The target is the antitoxin Xre/MbcA/ParS-like toxin-binding domain-containing protein from an unclassified Curtobacterium.

Target sequence: MNDDRRAFLIKSHSITEEQLYRAERNVARGALVLKQLETWMNEAWRTTSMRDTAALLHSSEDELHDAVAKGSLMSVRIGDEERIPTWQLSSRVPGELLPHLDALLPTLLPQWSPTTIGAFFRTRQEDLRDFGSKTPAAWLDDGGDPEAILRIIEAAERR

Starting binder: MTIKEFRDHAFGVASPEQEGIAEIVSRRVGTRINREMRNGRLSPEKAGEKLRILASIFKQVIEAA

Here is the predicted structure of the unmutated complex.
Amino acid sequence: MNDDRRAFLIKSHSITEEQLYRAERNVARGALVLKQLETWMNEAWRTTSMRDTAALLHSSEDELHDAVAKGSLMSVRIGDEERIPTWQLSSRVPGELLPHLDALLPTLLPQWSPTTIGAFFRTRQEDLRDFGSKTPAAWLDDGGDPEAILRIIEAAERR
Amino acid sequence: MTIKEFRDHAFGVASPEQEGIAEIVSRRVGTRINREMRNGRLSPEKAGEKLRILASIFKQVIEAA
């Protein structure tokens, strides 16, 4: 609602200033809640259960939990369930993780949320080039040097 | 879980002030689930599992708000 319409409603005694303030705050709170829900709903679509992940990797859930504890795999809690973001799975070699996660995740996890890490690995980077920019996930999957990704991370931390 | 059950859950946990949110979310979830099943990207079994997780997410976010 713009300032002219706000002023008109108050001036005309259609609502009090307190009523207008409360209504605007309630709209803002509702928009924030919807944004949070949309974010987590998208994460649910971008993750796969521990059970399904174990099956995909020909592993056990216990082995996945160990990998998460060691920092060689990242999990996220969505709702009341621990899940694995699928960007970590190789698109080229079914049943495998992306190479070099154990070199990258320990650097990122102390500084970035799992959502931020996921968004980073799914976003094309100008400095990861072959035939056009690549996402960090595609870069690793294609055999790219993880040091190129580390340099991007370090540059982002200075900003 | 079914799309109807998700909707019932969302309205069950939402306060009266949050029923608009429950309606919007239920419709978006139902639309996306139906689209994914129609396109062959989601089986009915996996749709039910996804709906259960989304119901858990909805409850946690709504109760924290």
């Amino acid at each position: 609602m713009n300032d002219d319409r706000r002023a008109f409603l108050i001036k005309s005694h259609s609502i009090t200033e307190e009523q207008l303030y409360r209504a605007e705050r309630n709209v803002a709170r509702g928009a924030l809640v919807l944004k949070q829900l949309e974010t987590w709903m998208n994460e649910a679509w971008r993750t796969t259960s521990m059970r399904d992940t174990a099956a995909l990797l020909h592993s056990s859930e216990d082995e996945l939990h160990d990998a998460v504890a060691k920092g060689s795999l990242m999990s996220v809690r969505i709702g009341d369930e621990e899940r694995i973001p699928t960007w970590q799975l190789s698109s080229r070699v079914p049943g495998e993780l992306l190479p070099h996660l154990d070199a990258l995740l320990p650097t990122l996890l102390p500084q970035w949320s799992p959502t931020t890490i996921g968004a980073f690995f799914r976003t094309r980077q100008e400095d990861l080039r072959d035939f056009g920019s690549k996402t960090p996930a595609a870069w690793l999957d294609d055999g790219g040097d993880p040091e190129a990704i580390l340099r991007i991370i370090e540059a982002a931390e200075r900003r | 879980m079914t799309i109807k059950e998700f909707r019932d859950h969302a309205f069950g946990v939402a306060s009266p002030e949050q029923e608009g949110i429950a309606e919007i979310v239920s419709r978006r979830v139902g639309t996306r689930i139906n689209r994914e099943m129609r396109n062959g990207r989601l089986s009915p079994e996996k749709a039910g599992e996804k709906l259960r997780i989304l119901a858990s997410i909805f409850k946690q976010v709504i109760e924290a708000a």

Nothing here is measured in the lab: all structures and binding effects are computed predictions.

## Mutant 1: Lys50 to Met

Q: Lys50, in the binder's third helix, hydrogen-bonds to the backbone of the target's Ala44, rests against its Trp45 and lies near its positively charged Arg83. Is binding up, down or flat with Met here?

A: Up, by prediction, and this mutant becomes the parent sequence. Met50 gives up the hydrogen bond and settles against the target's Met41, Ala44 and Trp45. The likely benefit is the removal of a positive charge that repels Arg83.

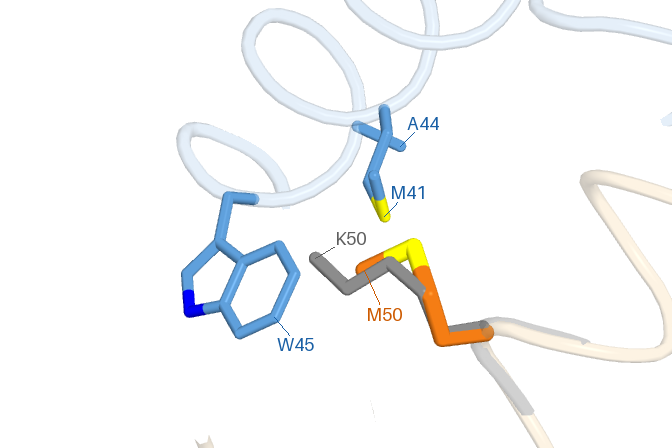
Lys50 to Met beside the target's Met41, Ala44 and Trp45, with the old side chain gray, the new one orange and target residues blue. The close-ups each come from a single predicted structure, whose polar contacts are dashed; the text goes by what most predictions agree on, which may be fewer bonds.

## Mutant 2: Gln60 to His

Q: Farther along that helix, Gln60 touches the target's loop at Gly79 and hydrogen-bonds to its Asp80. Is a His variant worth pursuing?

A: Not for binding, which is predicted to stay about the same, so the parent sequence stands. His60 makes both contacts too, suggesting that one polar hydrogen-bond donor can stand in for another.

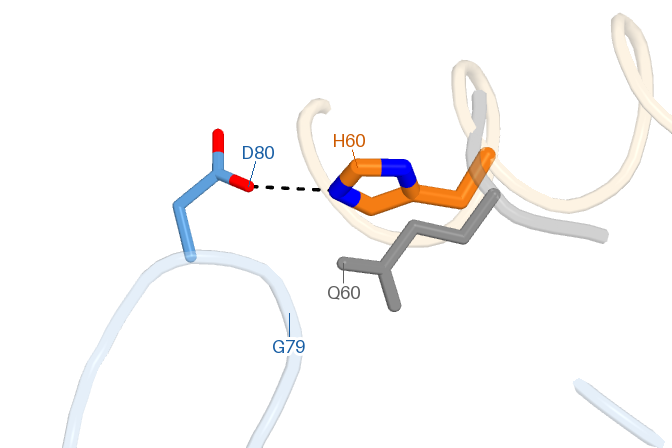
Gln60 to His, with the target's Gly79 and Asp80.

## Mutant 3: Ile53 to Gln

Q: Ile53, midway along the binder's third helix, sits against the target's Ala44 and Arg83. What's the verdict on Gln?

A: Strongly unfavourable: predicted binding is far weaker, and the swap is dropped. The mutant cannot be placed reliably on the target, so its contacts are unknown. A polar amide may be a poor substitute for a compact hydrophobic side chain here.

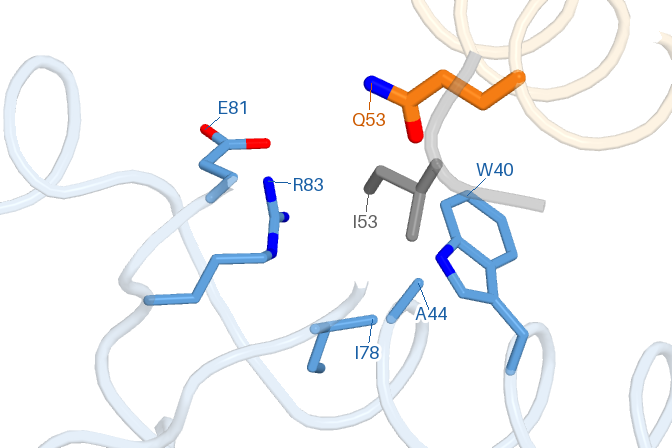
Ile53 to Gln, with the target's Trp40, Ala44, Ile78, Glu81 and Arg83.

## Mutant 4: Glu36 to Asp

Q: Glu36, in the binder's second helix, leans on the target's Trp45. Does shortening it to Asp damage binding?

A: It doesn't; predicted binding is stable, and the parent sequence is kept. Asp36 makes no consistent contact with the target, while binder Val25 picks up target Leu34. The contact between Glu36 and Trp45 probably contributes little.

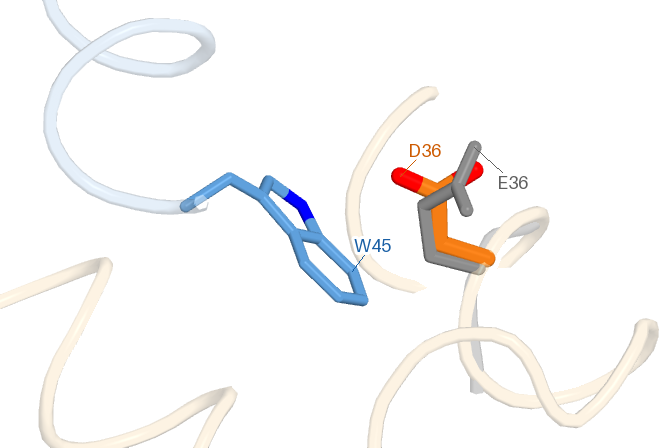
Glu36 to Asp, with the target's Trp45.

## Mutant 5: Ile21 to Met

Q: Ile21, early in the binder's second helix, lies against the target's Arg29, Gly30 and Val33. With Met in its place, is binding up, down or flat?

A: Flat in the prediction, so Ile stays. Met21 touches the same residues, presumably because its flexible hydrophobic chain adapts to the space Ile occupies.

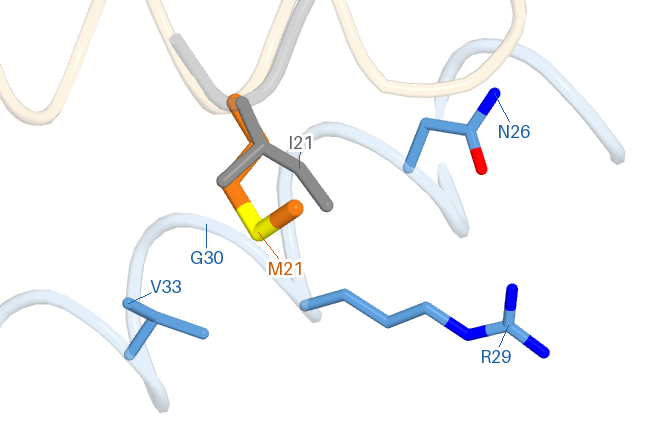
Ile21 to Met, with the target's Arg29, Gly30 and Val33.

## Mutant 6: Ile53 to Phe

Q: The binder's Ile53 meets the target's Ala44 and Arg83. Is the larger, aromatic Phe worth pursuing there?

A: No, it is predicted to bind worse and is set aside. Phe53 keeps those partners and reaches the target's Ile78 and Glu81, but the binder shifts. Binder Ile21 loses target Arg29 and Val33, and binder Val25 loses target Leu37. Despite new contacts elsewhere, the ring seems too bulky for the original fit.

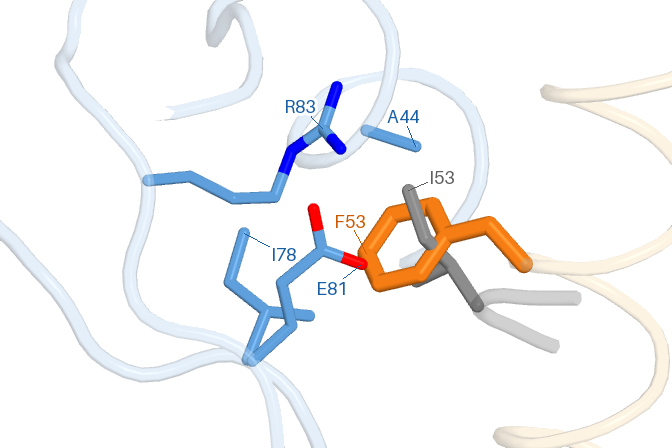
Ile53 to Phe, with the target's Ala44, Ile78, Glu81 and Arg83.

## Mutant 7: Glu49 to Phe

Q: Glu49, in the binder's third helix, forms a salt bridge with the target's Arg83 but also lies near its acidic Asp52 and Glu81. What's the verdict on Phe?

A: Very unfavourable, with far weaker predicted binding, so Glu stays. Phe49 touches Arg83 but cannot pair with its charge. Also lost are the salt bridge from binder Lys46 to target Asp52 and the hydrogen bond from binder Gln60 to target Asp80. These losses probably outweigh any relief from repulsion.

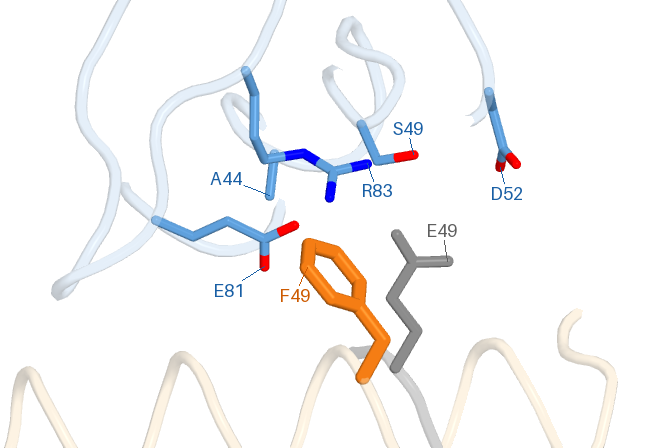
Glu49 to Phe, with the target's Asp52, Glu81 and Arg83.

## Mutant 8: Ile53 to Tyr

Q: Tyr offers a ring with a hydroxyl group. Does putting it in place of the binder's Ile53, against the target's Ala44 and Arg83, damage binding?

A: It does; predicted binding suffers, and the swap is discarded. Tyr53 also reaches the target's Ile78 and Glu81, and hydrogen-bonds to the Ile78 backbone. The binder shifts again, and its Ile21, Arg28 and Arg32 each lose a contact. The hydrogen bond apparently cannot make up for the bulk.

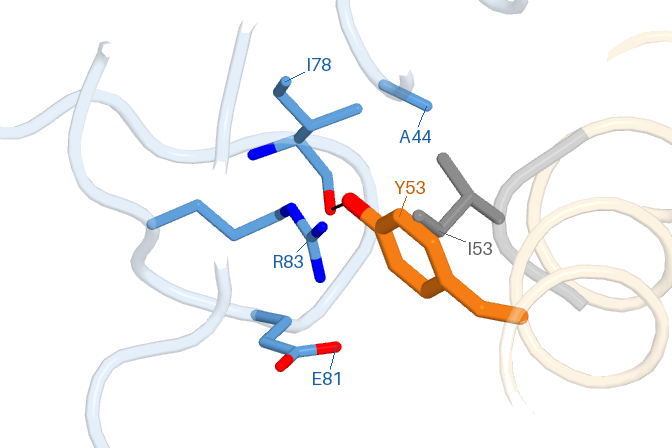
Ile53 to Tyr, with the target's Ala44, Ile78, Glu81 and Arg83.

## Mutant 9: Ile57 to Asn

Q: Ile57, in the binder's third helix, nestles against the target's hydrophobic Leu37 and Trp40. Does Asn send binding up, down or leave it flat?

A: Down, according to the prediction, so Ile is retained. Asn57 touches the target's Trp40 and Gly79 but not Leu37, and binder Ser56 and Gln60 lose their hydrogen bonds to target Asp80. A small polar residue likely fills this oily patch poorly.

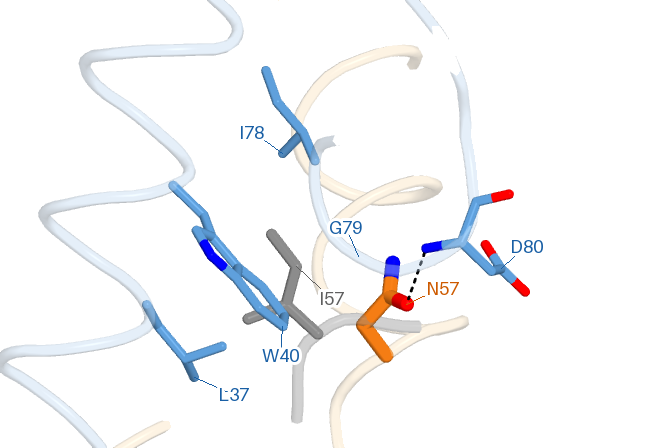
Ile57 to Asn, with the target's Leu37, Trp40, Gly79 and Asp80.

## Mutant 10: Met50 to Phe

Q: The binder's Met50 contacts the target's Met41, Ala44 and Trp45. Is Phe worth pursuing at this position?

A: Not for binding; the prediction is essentially unchanged, and Met stays. Phe50 keeps Ala44 and Trp45 but loses Met41. There seems to be room for a ring, which, like Met, brings no positive charge near the target's Arg83.

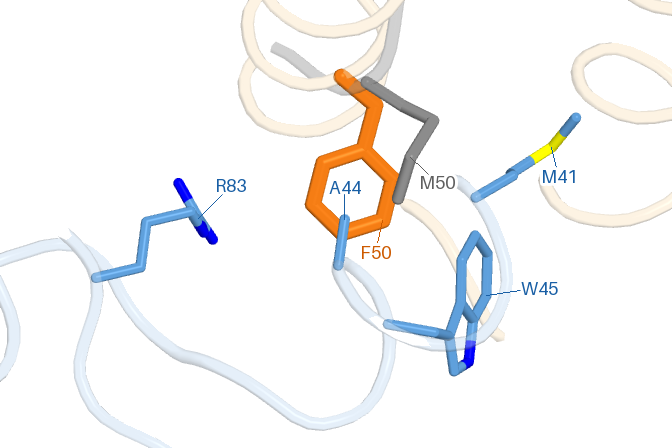
Met50 to Phe, with the target's Met41, Ala44, Trp45 and Arg83.

## Mutant 11: Glu36 to Arg

Q: The binder's Glu36 rests on the target's Trp45. What's the verdict on reversing its charge with Arg?

A: Neutral. Predicted binding is about the same, and the parent sequence stands. Arg36 also rests on Trp45. Since Glu, Asp and Arg all fare alike, neither charge nor length appears to matter much here.

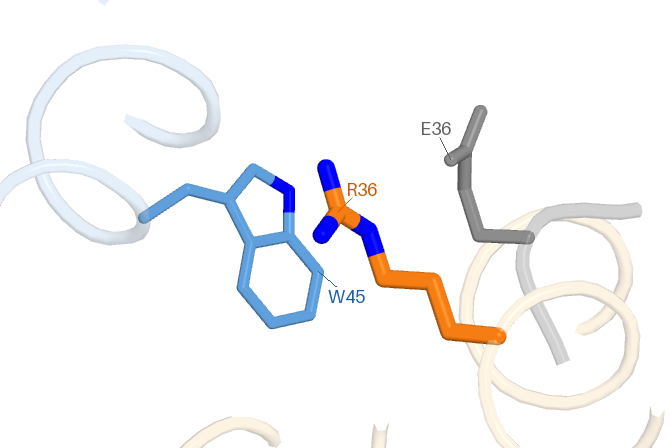
Glu36 to Arg, with the target's Trp45.

## Mutant 12: Gln60 to Asn

Q: The binder's Gln60 contacts the target's Gly79 and hydrogen-bonds to its Asp80. Does the shorter Asn damage binding?

A: It doesn't; binding is predicted to hold steady, and Gln remains. Asn60 only grazes Asp80, which suggests that the hydrogen bond made by Gln or His is dispensable.

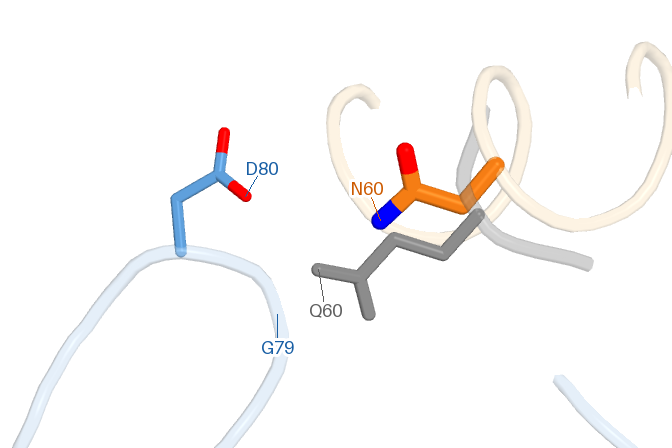
Gln60 to Asn, with the target's Gly79 and Asp80.

## Mutant 13: Phe58 to Trp

Q: Phe58, in the binder's third helix, covers the target's Val33 and Leu37. Is binding up, down or flat with Trp?

A: Flat, as modelled, so Phe stays. Trp58 keeps Val33 but loses Leu37, and binder Ser56 loses its hydrogen bond to target Asp80. The larger ring seems tolerated, though the contacts don't explain why these losses cost so little.

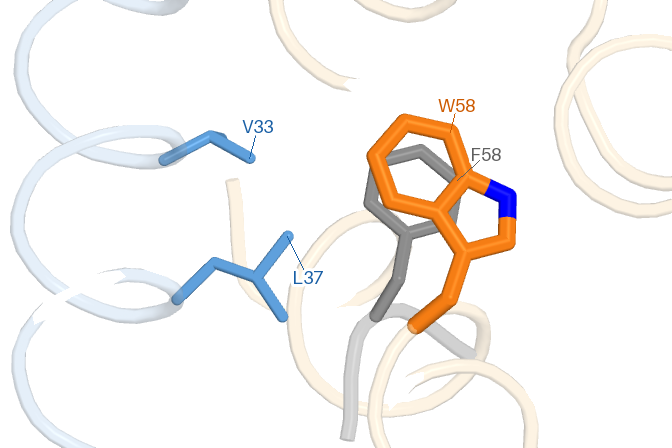
Phe58 to Trp, with the target's Val33 and Leu37.

## Mutant 14: Ile57 to Tyr

Q: The binder's Ile57 sits on the target's Leu37 and Trp40. Is a Tyr variant worth pursuing?

A: No, its predicted binding is weaker, and it is not kept. Tyr57 hydrogen-bonds to the target's Trp40 and reaches Ile78 and Gly79 but, like Asn, loses Leu37. Binder Glu17 and Ile24 gain contacts while Ile21 and Val25 lose some. The site seems to prefer a nonpolar side chain shaped to meet Leu37.

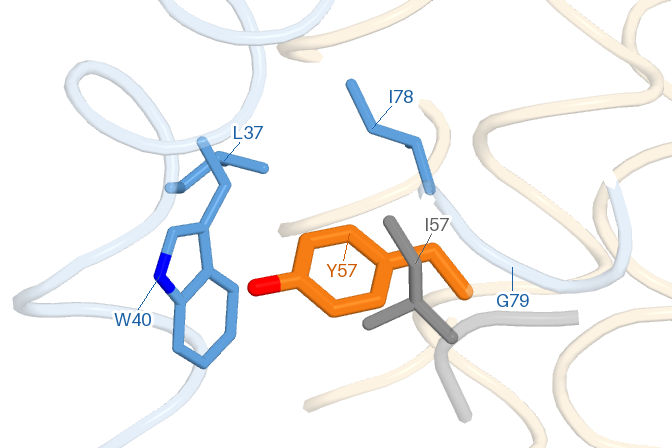
Ile57 to Tyr, with the target's Leu37, Trp40, Ile78 and Gly79.

## Mutant 15: Ile53 to Trp

Q: What's the verdict on replacing the binder's Ile53, next to the target's Ala44 and Arg83, with Trp, the largest side chain?

A: Unfavourable, with weaker predicted binding, so Ile stays. Trp53 keeps both partners, adds the target's Ile78 and Glu81, and hydrogen-bonds to Glu81. As with Tyr, binder Ile21, Arg28 and Arg32 lose contacts. Every ring tried here touches more of the target locally, yet seems to disturb the second helix's fit.

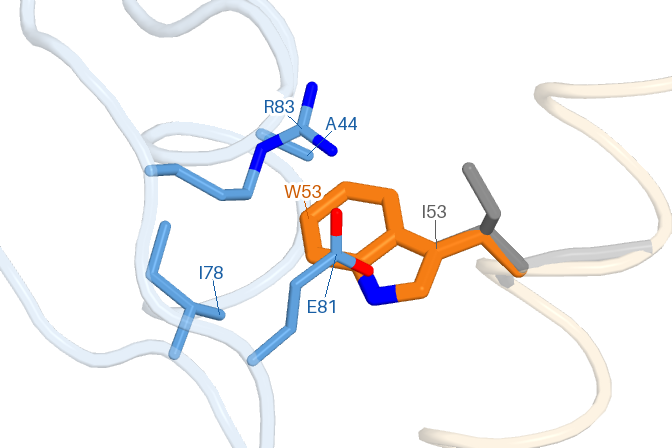
Ile53 to Trp, with the target's Ala44, Ile78, Glu81 and Arg83.

## Mutant 16: Met50 to Asp

Q: The binder's Met50 lies against the target's Met41, Ala44 and Trp45. Does a short, acidic Asp damage binding?

A: It doesn't; computed binding is stable, and Met is retained. Asp50 touches only Met41, and the second helix trades some contacts. With Met, Phe and Asp all comparable, the earlier gain probably owes more to removing Lys than to hydrophobic contact.

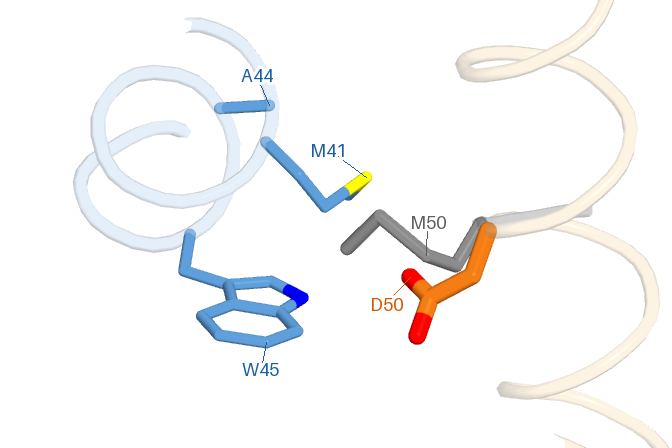
Met50 to Asp, with the target's Met41, Ala44 and Trp45.

## Mutant 17: Arg28 to Lys

Q: Arg28, in the binder's second helix, lies against the target's Leu34. Is binding up, down or flat with Lys, which carries the same charge?

A: Up, by a large predicted margin, and this mutant becomes the parent sequence. Lys28 itself has no lasting contact with the target, but the binder shifts. Its Ile24 now meets target Leu34, its Val25 moves from target Leu37 to Met41, and its Arg52 forms a salt bridge with target Asp80. The gain looks indirect: removing Arg's broad tip may let the helices settle better.

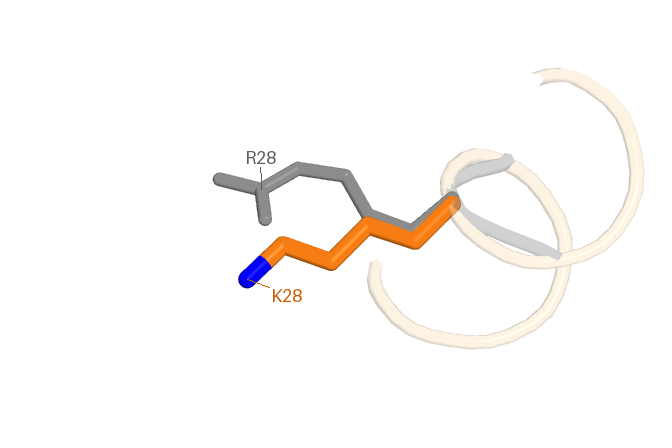
Arg28 to Lys, with no target residue near enough to be drawn.

## Mutant 18: Ile21 to Phe

Q: In this parent sequence, Ile21 touches the target's Val33 and Leu34. Is Phe worth pursuing there?

A: No, it is predicted to bind far worse and is dropped. Phe21 touches the same residues, but binder Val25 loses target Met41, binder Ile33 loses target Trp45, and binder Arg52 loses its salt bridge to target Asp80. Binder Lys28 and Arg32 gain contacts, apparently without compensating. Unlike flexible Met, tried on the previous parent, the rigid ring may strain the fit.

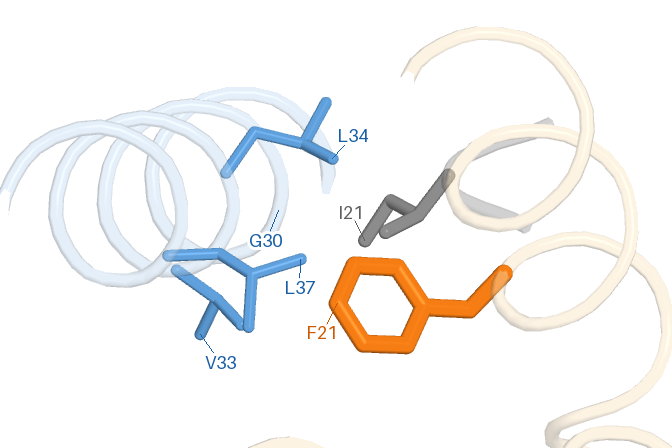
Ile21 to Phe, with the target's Gly30, Val33, Leu34 and Leu37.

## The resulting design

The best design is mutant 17, which carries Lys50 to Met and Arg28 to Lys. It has a confidently modelled interface and is predicted to bind far better than the starting binder.

Final binder: MTIKEFRDHAFGVASPEQEGIAEIVSRKVGTRINREMRNGRLSPEKAGEMLRILASIFKQVIEAA

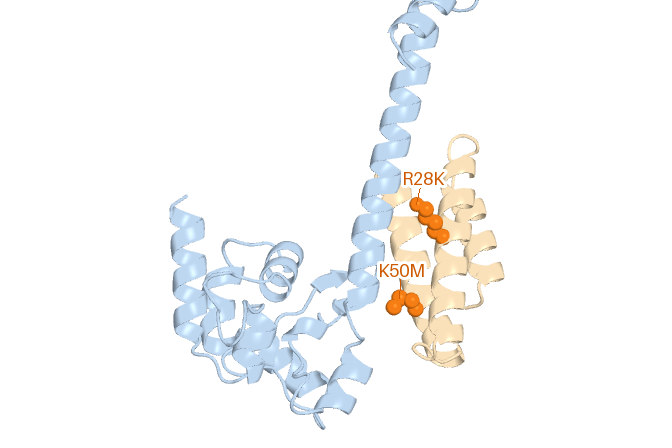
The whole final complex, with the target pale blue, the binder pale orange and the changed side chains as orange spheres.

## What this target wants

The predictions favor a hydrophobic face covering the target's Val33, Leu34, Leu37, Trp40, Met41 and Trp45. The binder supplies it with Ile21, Ile24, Val25 and Ile33 in its second helix, Leu42 in a loop, and Met50, Leu54, Ile57, Phe58 and Val61 in its third helix. Ile53 lies alongside, against the target's Glu81 and Arg83.

Fit appears to matter more than size. Ile is favored at binder positions 53 and 57, where every polar or aromatic replacement tried does worse. Position 21 suits Ile or Met, and Phe is best avoided there.

Around this face, the predictions favor complementary charges: in the final model, binder Lys46 pairs with target Asp52, binder Glu49 with target Arg51, and binder Arg52 with target Asp80 and Glu81. They disfavor Phe at binder position 49 and Lys at 50, where Met, Phe and Asp serve alike. Positions 36 and 60 tolerate the polar swaps tried, and 58 accepts Phe or Trp. At position 28, Lys is strongly favored over Arg, apparently for how it lets the whole binder sit.